Nanobody variants against an arsenate reductase

A lone cysteine sits in a loop of arsenate reductase from Ignatzschineria, on a surface it shares with several arginines and lysines. That surface is our target, and our binder is a nanobody of 124 residues. Every structure and binding effect here is computed, and none has been measured.

The target sequence: MIVYGIKNCDTMKKAFTWLDNHKIDYQFQDYRNPPLPAETLLELIDKIGLDQLVNKRSTSWRALSESEKKSVMERSEAVAILQAHPTLIKRPVVVTADQAFVGFSDALYSETFLK

The starting nanobody: QVQLVESGGGLVQPGGSLRLSCAASGFTLEEHIMNWVRQPPGKGLEWVSGIEADDGGATYADSVEGRFTIIRDNDKKMVYLQMTSLKTEDTAVYYCAREDLSKDSMDDSDAIVEGQGTQVTVSS

Backbone model:
């Protein structure tokens, strides 16, 4: 299981603490350097959807023009923009053998990992 | 208890400079996205600048890019907004805001305003 994001972030630390407390193994990968490959991003877009994947509360989103905000929500244009501005991607991104999803809540993780 | 206290506002002439301060307490500053937002007279909230968590970068609204600089000092638990080449259009109450990543995407009107803000008036 791979967890993507920014390690020193409040939401990420909550997710790590939850996984550690429940003894669930994972590998962490920072998604800024290097940015995620195009193939990985297309898979995330197809599994999660751009509406869920894109972080509209990020500083990168707030700095986008209205045209760029529309373009990043289109599959054909999104990859280049997400690679240029990785913090547009919600965190954590979790990829398992069966699933991909974004965000953290106790409810989401309990439903996902404790069934 | 989370607190954000803005200061450093005042009256300044066009072309002048001013440095706003935001004292943060009750949380680990570097683990959060921090923003400056402003409310011009008779208008809603407008995002000005933000700084990413960790050692992340700063971003700016087009209207202030090249003139304003956001600075975070994690040791002093301070966020600053260094403003230069001020214009009358920069007249507003300025707020420091902590981003809540648990919420869905929102526009500038949904910025969490926790402090009283600090008034900046640019007038000849």
């Amino acid at each position: 299981m791979i967890v993507y994001g920014i390690k020193n972030c409040d939401t990420m630390k909550k997710a790590f603490t939850w996984l550690d407390n429940h003894k669930i193994d994972y590998q962490f990968q920072d998604y800024r350097n290097p940015p995620l490959p195009a193939e990985t991003l297309l898979e995330l877009i197809d599994k999660i959807g751009l509406d869920q994947l894109v972080n509209k509360r990020s500083t990168s989103w707030r700095a986008l023009s209205e045209s760029e905000k529309k373009s990043v929500m289109e599959r054909s244009e999104a990859v280049a923009i997400l690679q240029a501005h990785p913090t547009l991607i919600k965190r954590p991104v979790v990829v398992t053998a069966d699933q991909a999803f974004v965000g953290f809540s106790d409810a989401l993780y309990s439903e996902t990992f404790l069934k | 208890q989370v607190q954000l206290v803005e200061s450093g506002g005042g009256l300044v002439q066009p072309g002048g400079s001013l440095r706003l301060s935001c004292a943060a307490s009750g949380f680990t500053l570097e683990e959060h996205i921090m923003n400056w937002v402003r409310q011009p007279p008779g208008k809603g909230l407008e995002w000005v600048s933000g700084i990413e968590a960790d050692d992340g970068g700063a971003t700016y609204a087009d209207s202030v890019e090249g003139r304003f600089t956001i600075i975070r000092d994690n040791d002093k638990k301070m966020v600053y907004l260094q403003m230069t080449s001020l214009k009358t259009e920069d007249t507003a109450v300025y707020y420091c805001a902590r981003e809540d990543l648990s919420k869905d995407s929102m526009d500038d009107s949904d910025a969490i305003v926790e402090g009283q803000g600090t008034q900046v008036t640019v007038s000849s």

Residues are numbered sequentially along each chain, without an antibody numbering scheme. Each variant is built on the best design so far, which we call the parent sequence.

We begin with D54L and L101V, in the binder's second and third binding loops. When they are modeled together, the complex is greatly destabilized. In the parent, binder Asp54 rests against target Ile6, hydrogen bonds to Asn8 and forms a salt bridge with Arg32, while binder Leu101 only grazes the site. Leucine can make neither of the polar bonds, a plausible cost, but the variant has no reliable pose and we cannot separate the substitutions. Neither is kept.

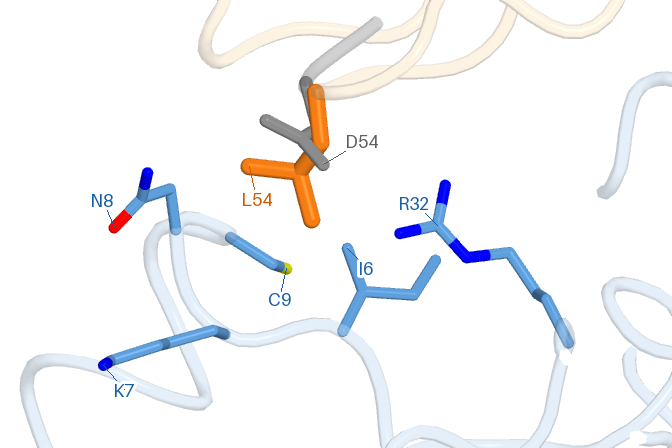
D54L beside target Ile6, Asn8 and Arg32, with the old side chain gray, the new one orange and target residues blue. The close-ups each come from a single predicted structure, whose polar contacts are dashed; the discussion ignores those that don't recur across predictions.

With G56R, also in the second loop, the binder is predicted to bind far less avidly. Binder Gly56 lies just within reach of target Arg32. The variant cannot be placed with confidence, but a bulky positive side chain here probably crowds or repels that arginine. Glycine stays.

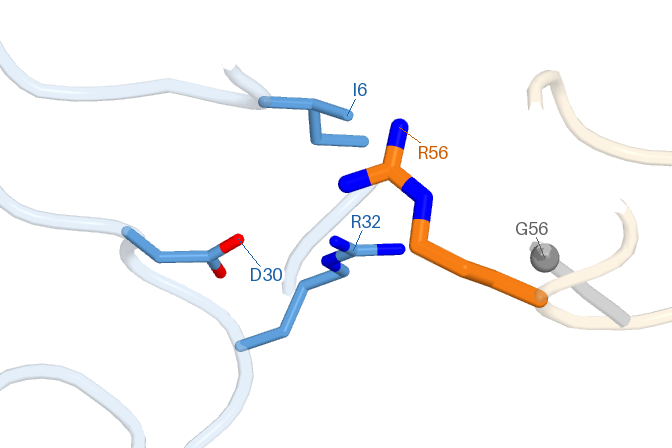
G56R laid onto the parent's pose, near target Ile6, Asp30 and Arg32.

Next come G50R and K103Y, and predicted affinity worsens sharply. Binder Gly50, at the base of the second loop, brushes target Thr59, and binder Lys103, in the third, leans on target Arg57. No dependable pose emerges afterward. Either larger side chain might be hard to accommodate, and the pair is dropped.

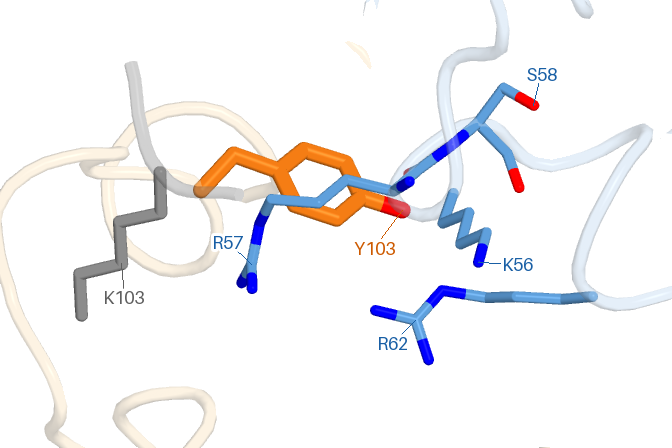
K103Y laid onto the parent's pose, near target Lys56, Arg57, Ser58 and Arg62.

Relative to the parent sequence, E31D seems to leave modeled complex formation about the same. Binder Glu31, in the first loop, makes a backbone-to-backbone hydrogen bond with target Asp10 and a salt bridge with Lys13. The shorter aspartate keeps both, though it stops packing against target Asn8. Either acid appears adequate, and we keep glutamate.

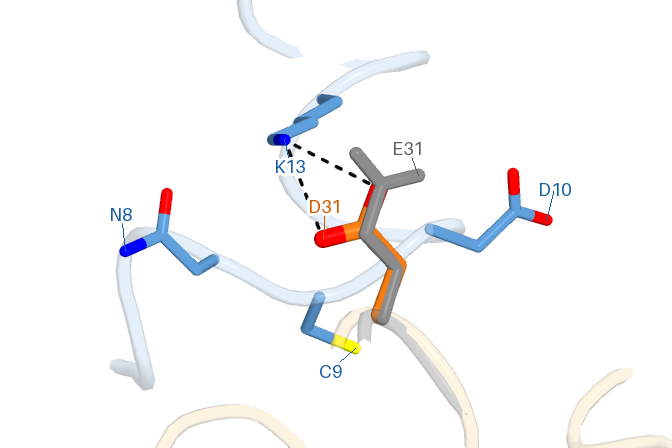
E31D with target Asn8, Cys9, Asp10 and Lys13.

The variant carrying E52K and D107G shows a large loss in computed affinity. Binder Glu52 lies against target Ile6 and Thr87 and pairs with Arg91, whereas binder Asp107 has no lasting contact. Putting a positive charge opposite that arginine is the likelier cause, though with two substitutions and no trustworthy pose, this remains an inference. The parent stands.

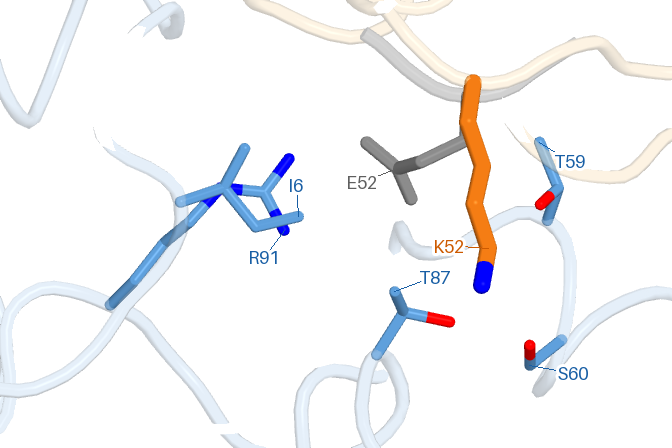
E52K laid onto the parent's pose, near target Ile6, Thr87 and Arg91.

The model suggests that T59N leaves affinity higher than before. Binder Thr59, just past the second loop, meets a target helix at Ala63 and at the target's own Thr59, hydrogen bonding to the latter's backbone. Asparagine keeps both neighbors and also hydrogen bonds to target Thr59. The contacts differ little, but an amide may offer better bonding geometry. T59N joins the parent sequence.

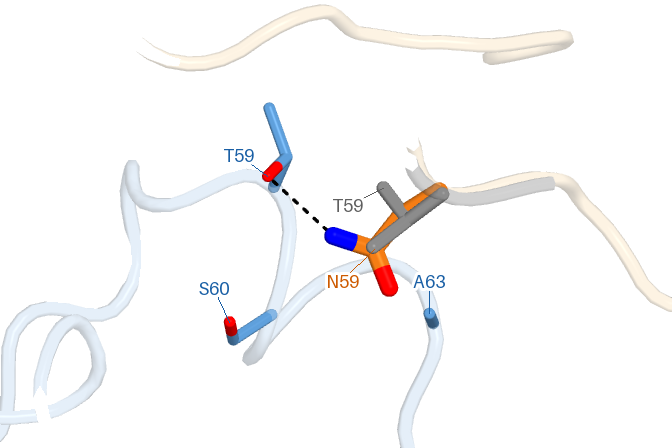
Binder T59N with target Thr59, Ser60 and Ala63.

When M106W is modeled, the complex is essentially unaffected. Binder Met106, in the third loop, lies against target Lys56, and tryptophan spreads onto Arg62 as well. The extra contact brings no evident benefit, so the substitution is not carried forward.

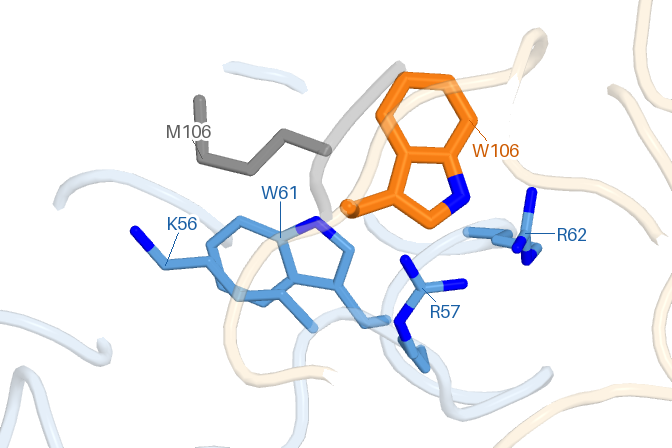
M106W with target Lys56, Arg57, Trp61 and Arg62.

With I33L, in the first loop, we expect the binder to hold the target far less avidly. Binder Ile33 lightly touches target Arg57, Ser58, Thr59 and Arg91. Leucine settles more firmly against the serine and threonine but loses both arginines. Since the two side chains differ only in where they branch, this spot may demand a particular shape. Isoleucine stays.

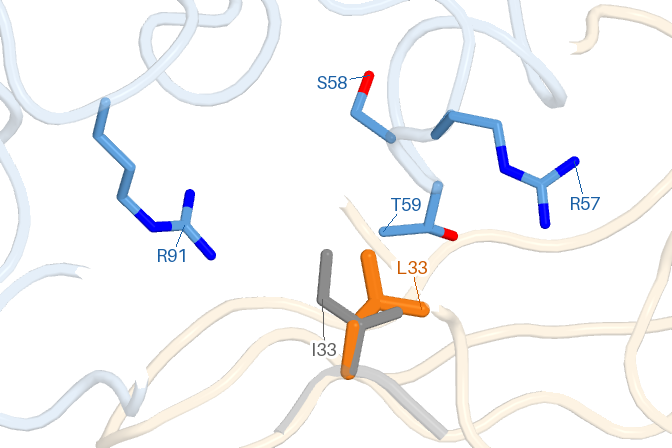
I33L with target Arg57, Ser58, Thr59 and Arg91.

Now take M106Y with A111L, both in the third loop. Predicted affinity improves. Binder Tyr106 only skims target Lys56, where methionine packed, and binder Leu111 just reaches target Arg62, where alanine had no steady contact. Such faint contacts do not explain the gain, and neither substitution can take sole credit. Both enter the parent sequence.

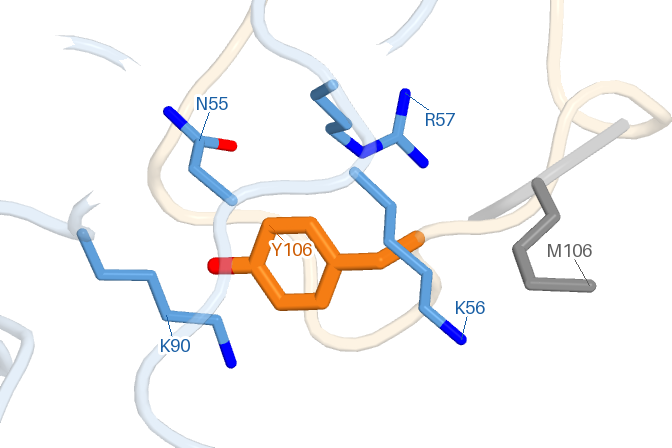
M106Y with the old binder laid onto the new pose, near target Asn55, Lys56, Arg57 and Lys90.

Relative to that parent, N35W with D100Q seems to strongly disfavor the modeled complex. Binder Asn35, just after the first loop, grazes target Arg62, and tryptophan presses against it. Binder Gln100 turns a light touch on target Arg57 into a backbone hydrogen bond, and binder Ser102 bonds to that arginine too. But binder Glu99 loses its salt bridges to both arginines, and binder Lys103 stops packing on target Arg57. The new contacts apparently fail to repay those losses, and we discard the pair.

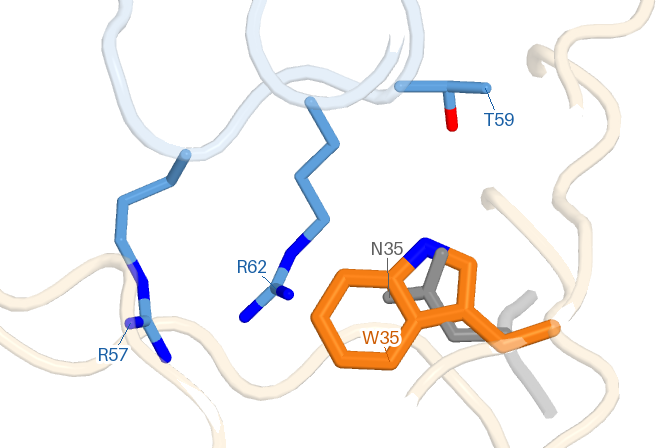
N35W with target Arg57, Thr59 and Arg62.

The variant with S105W and D110W, both in the third loop, gives a large loss in predicted affinity. The original residues hardly reach target Arg57. Both tryptophans pack against it, binder Trp105 adding a backbone hydrogen bond to it and contact with target Lys90, and binder Trp110 contact with target Arg62. Meanwhile binder Glu99 loses its packing and salt bridge with target Arg57, and binder Lys103 its packing. The rings may be displacing more useful partners, and neither is kept.

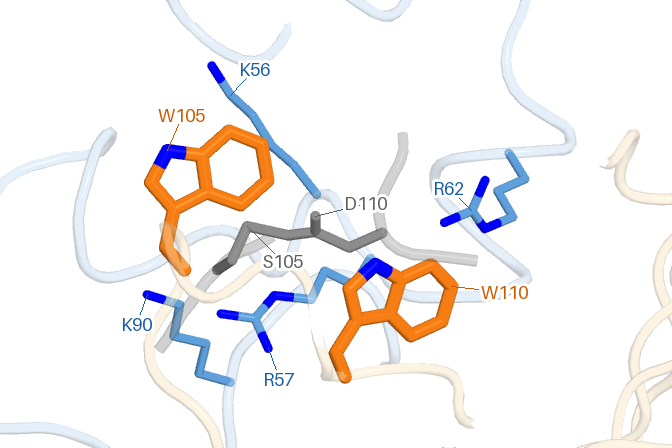
S105W and D110W with target Lys56, Arg57, Arg62 and Lys90.

The model suggests that H32K leaves affinity far lower than before. Binder His32, in the first loop, rests on target Asp10. Lysine keeps that contact and adds a salt bridge, and a close approach of like charges between binder Glu31 and target Asp10 disappears. All this looks favorable, so the contacts do not account for the result. Histidine remains.

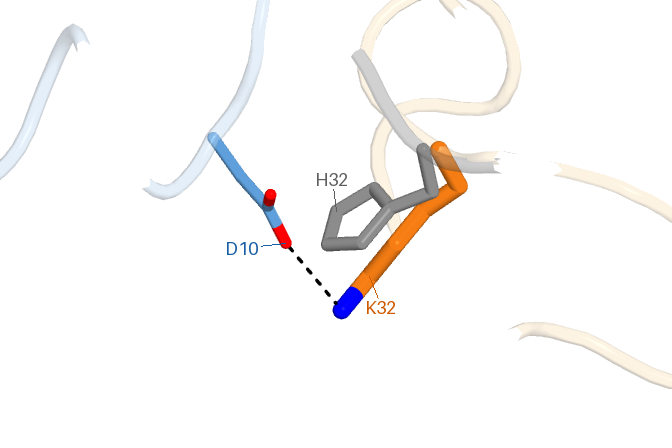
H32K with target Asp10.

When D54A and D100G are modeled, the complex is severely destabilized. Alanine cannot reproduce the bonds from binder Asp54 to target Asn8 and Arg32. Binder Asp100 only brushes target Arg57, but glycine there could loosen the third loop. Either might contribute, and there is no reliable pose to inspect. The parent is unchanged.

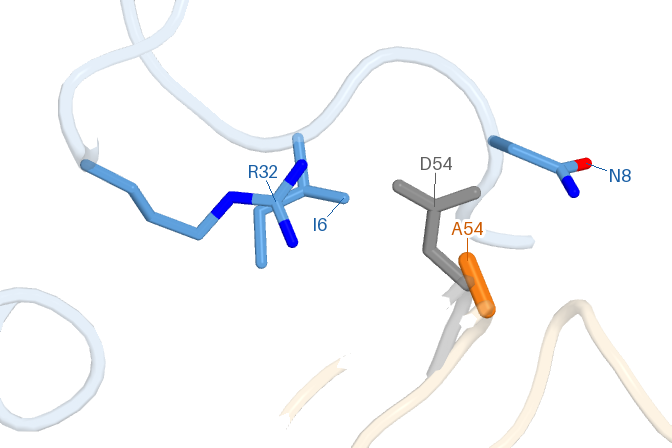
D54A laid onto the parent's pose, near target Ile6, Asn8 and Arg32.

With D54E alone, the binder is expected to bind less avidly. Glutamate preserves the packing on target Ile6 and Asn8 and the salt bridge to Arg32, and its hydrogen bond goes to the backbone of Asn8. However, its charge now approaches target Asp30, while binder Glu52 and Glu99 lose their packing on target Ile6 and Arg57, respectively. The extra methylene seems to overreach, so we keep aspartate.

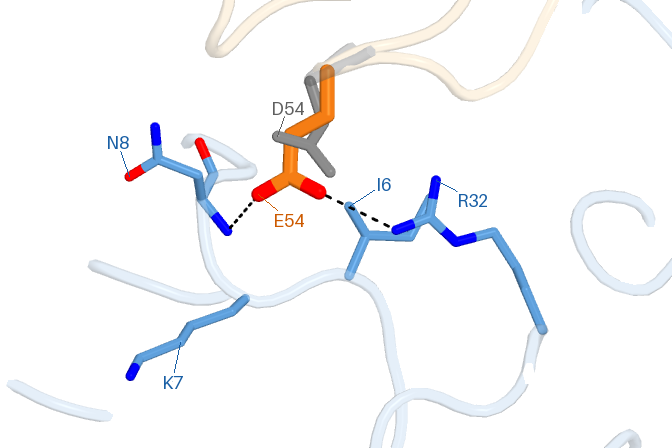
D54E with target Ile6, Lys7, Asn8 and Arg32.

Consider Y106D, for which computed affinity improves. Binder Tyr106 grazes target Lys56, and aspartate makes no persistent contact at all, so direct contacts offer no explanation. A negative charge may be drawn to this basic surface from a distance, or may change how the third loop sits. Asp106 goes into the parent sequence.

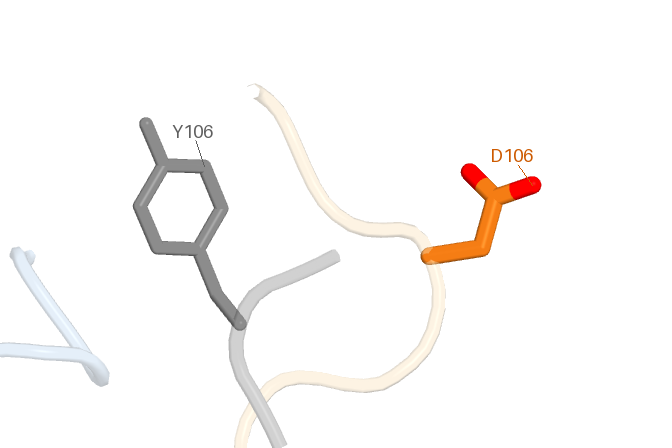
Y106D with the old binder laid onto the new pose and no target residue near enough to draw.

Relative to the parent sequence, L101P is predicted to disfavor complex formation. Binder Leu101 lightly touches target Cys9, Thr11, Asn55, Arg57 and Arg91, while proline grazes only Asp10 and Thr11. Proline has a shorter reach and constrains the backbone, and either could matter. Leucine stays.

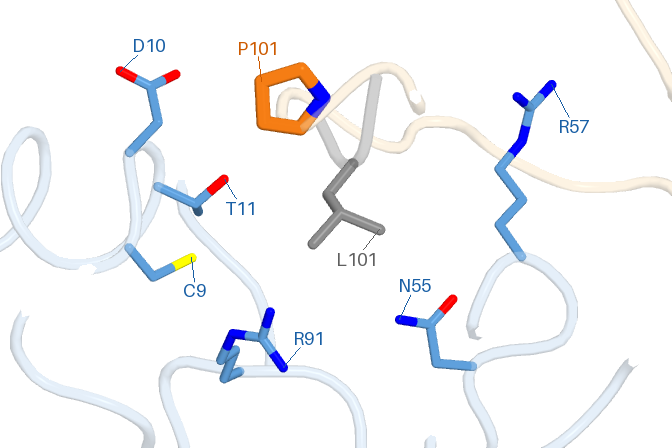
L101P with target Cys9, Asp10, Thr11, Asn55, Arg57 and Arg91.

The best design overall therefore carries T59N, M106D and A111L. It ranks far above the start in the predictions, and its interface is modeled with confidence.

Its sequence: QVQLVESGGGLVQPGGSLRLSCAASGFTLEEHIMNWVRQPPGKGLEWVSGIEADDGGANYADSVEGRFTIIRDNDKKMVYLQMTSLKTEDTAVYYCAREDLSKDSDDDSDLIVEGQGTQVTVSS

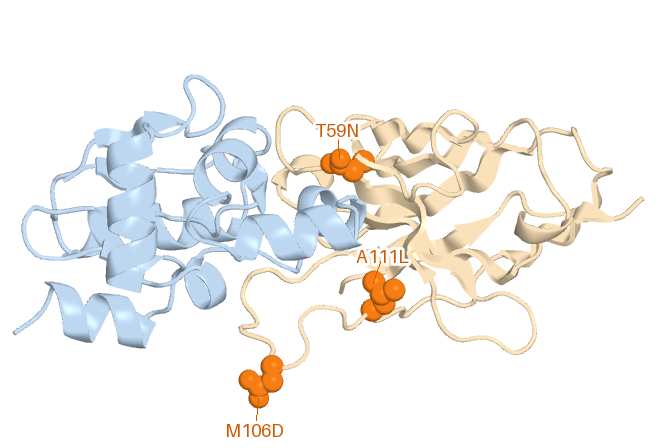
The final complex, with the target pale blue, the binder pale orange and the side chains that differ from the start as orange spheres.

So what does this target want? The predictions favor acids placed precisely against its positive charges. In the final model, binder Glu31 pairs with target Lys13, Glu52 with target Arg91, Asp54 with target Arg32, Glu99 with target Arg57 and Arg62, and Asp104 with target Lys90. Either acid serves at binder position 31, while position 54 prefers the shorter one.

Elsewhere on the binder, they favor a hydrogen-bonding asparagine at 59, histidine at 32, the branching of isoleucine at 33, tiny glycine at 56, leucine at 101 and aspartate at 106. Leucine at 111 has support only as half of a pair.

They argue against proline at 101 and against new positive charge, since every variant adding lysine or arginine, alone or with another substitution, fares far worse. They also discourage bulky rings where these come at the expense of the salt bridges from binder Glu99. On this surface, preserving the existing charge pairs appears to count for more than adding contacts.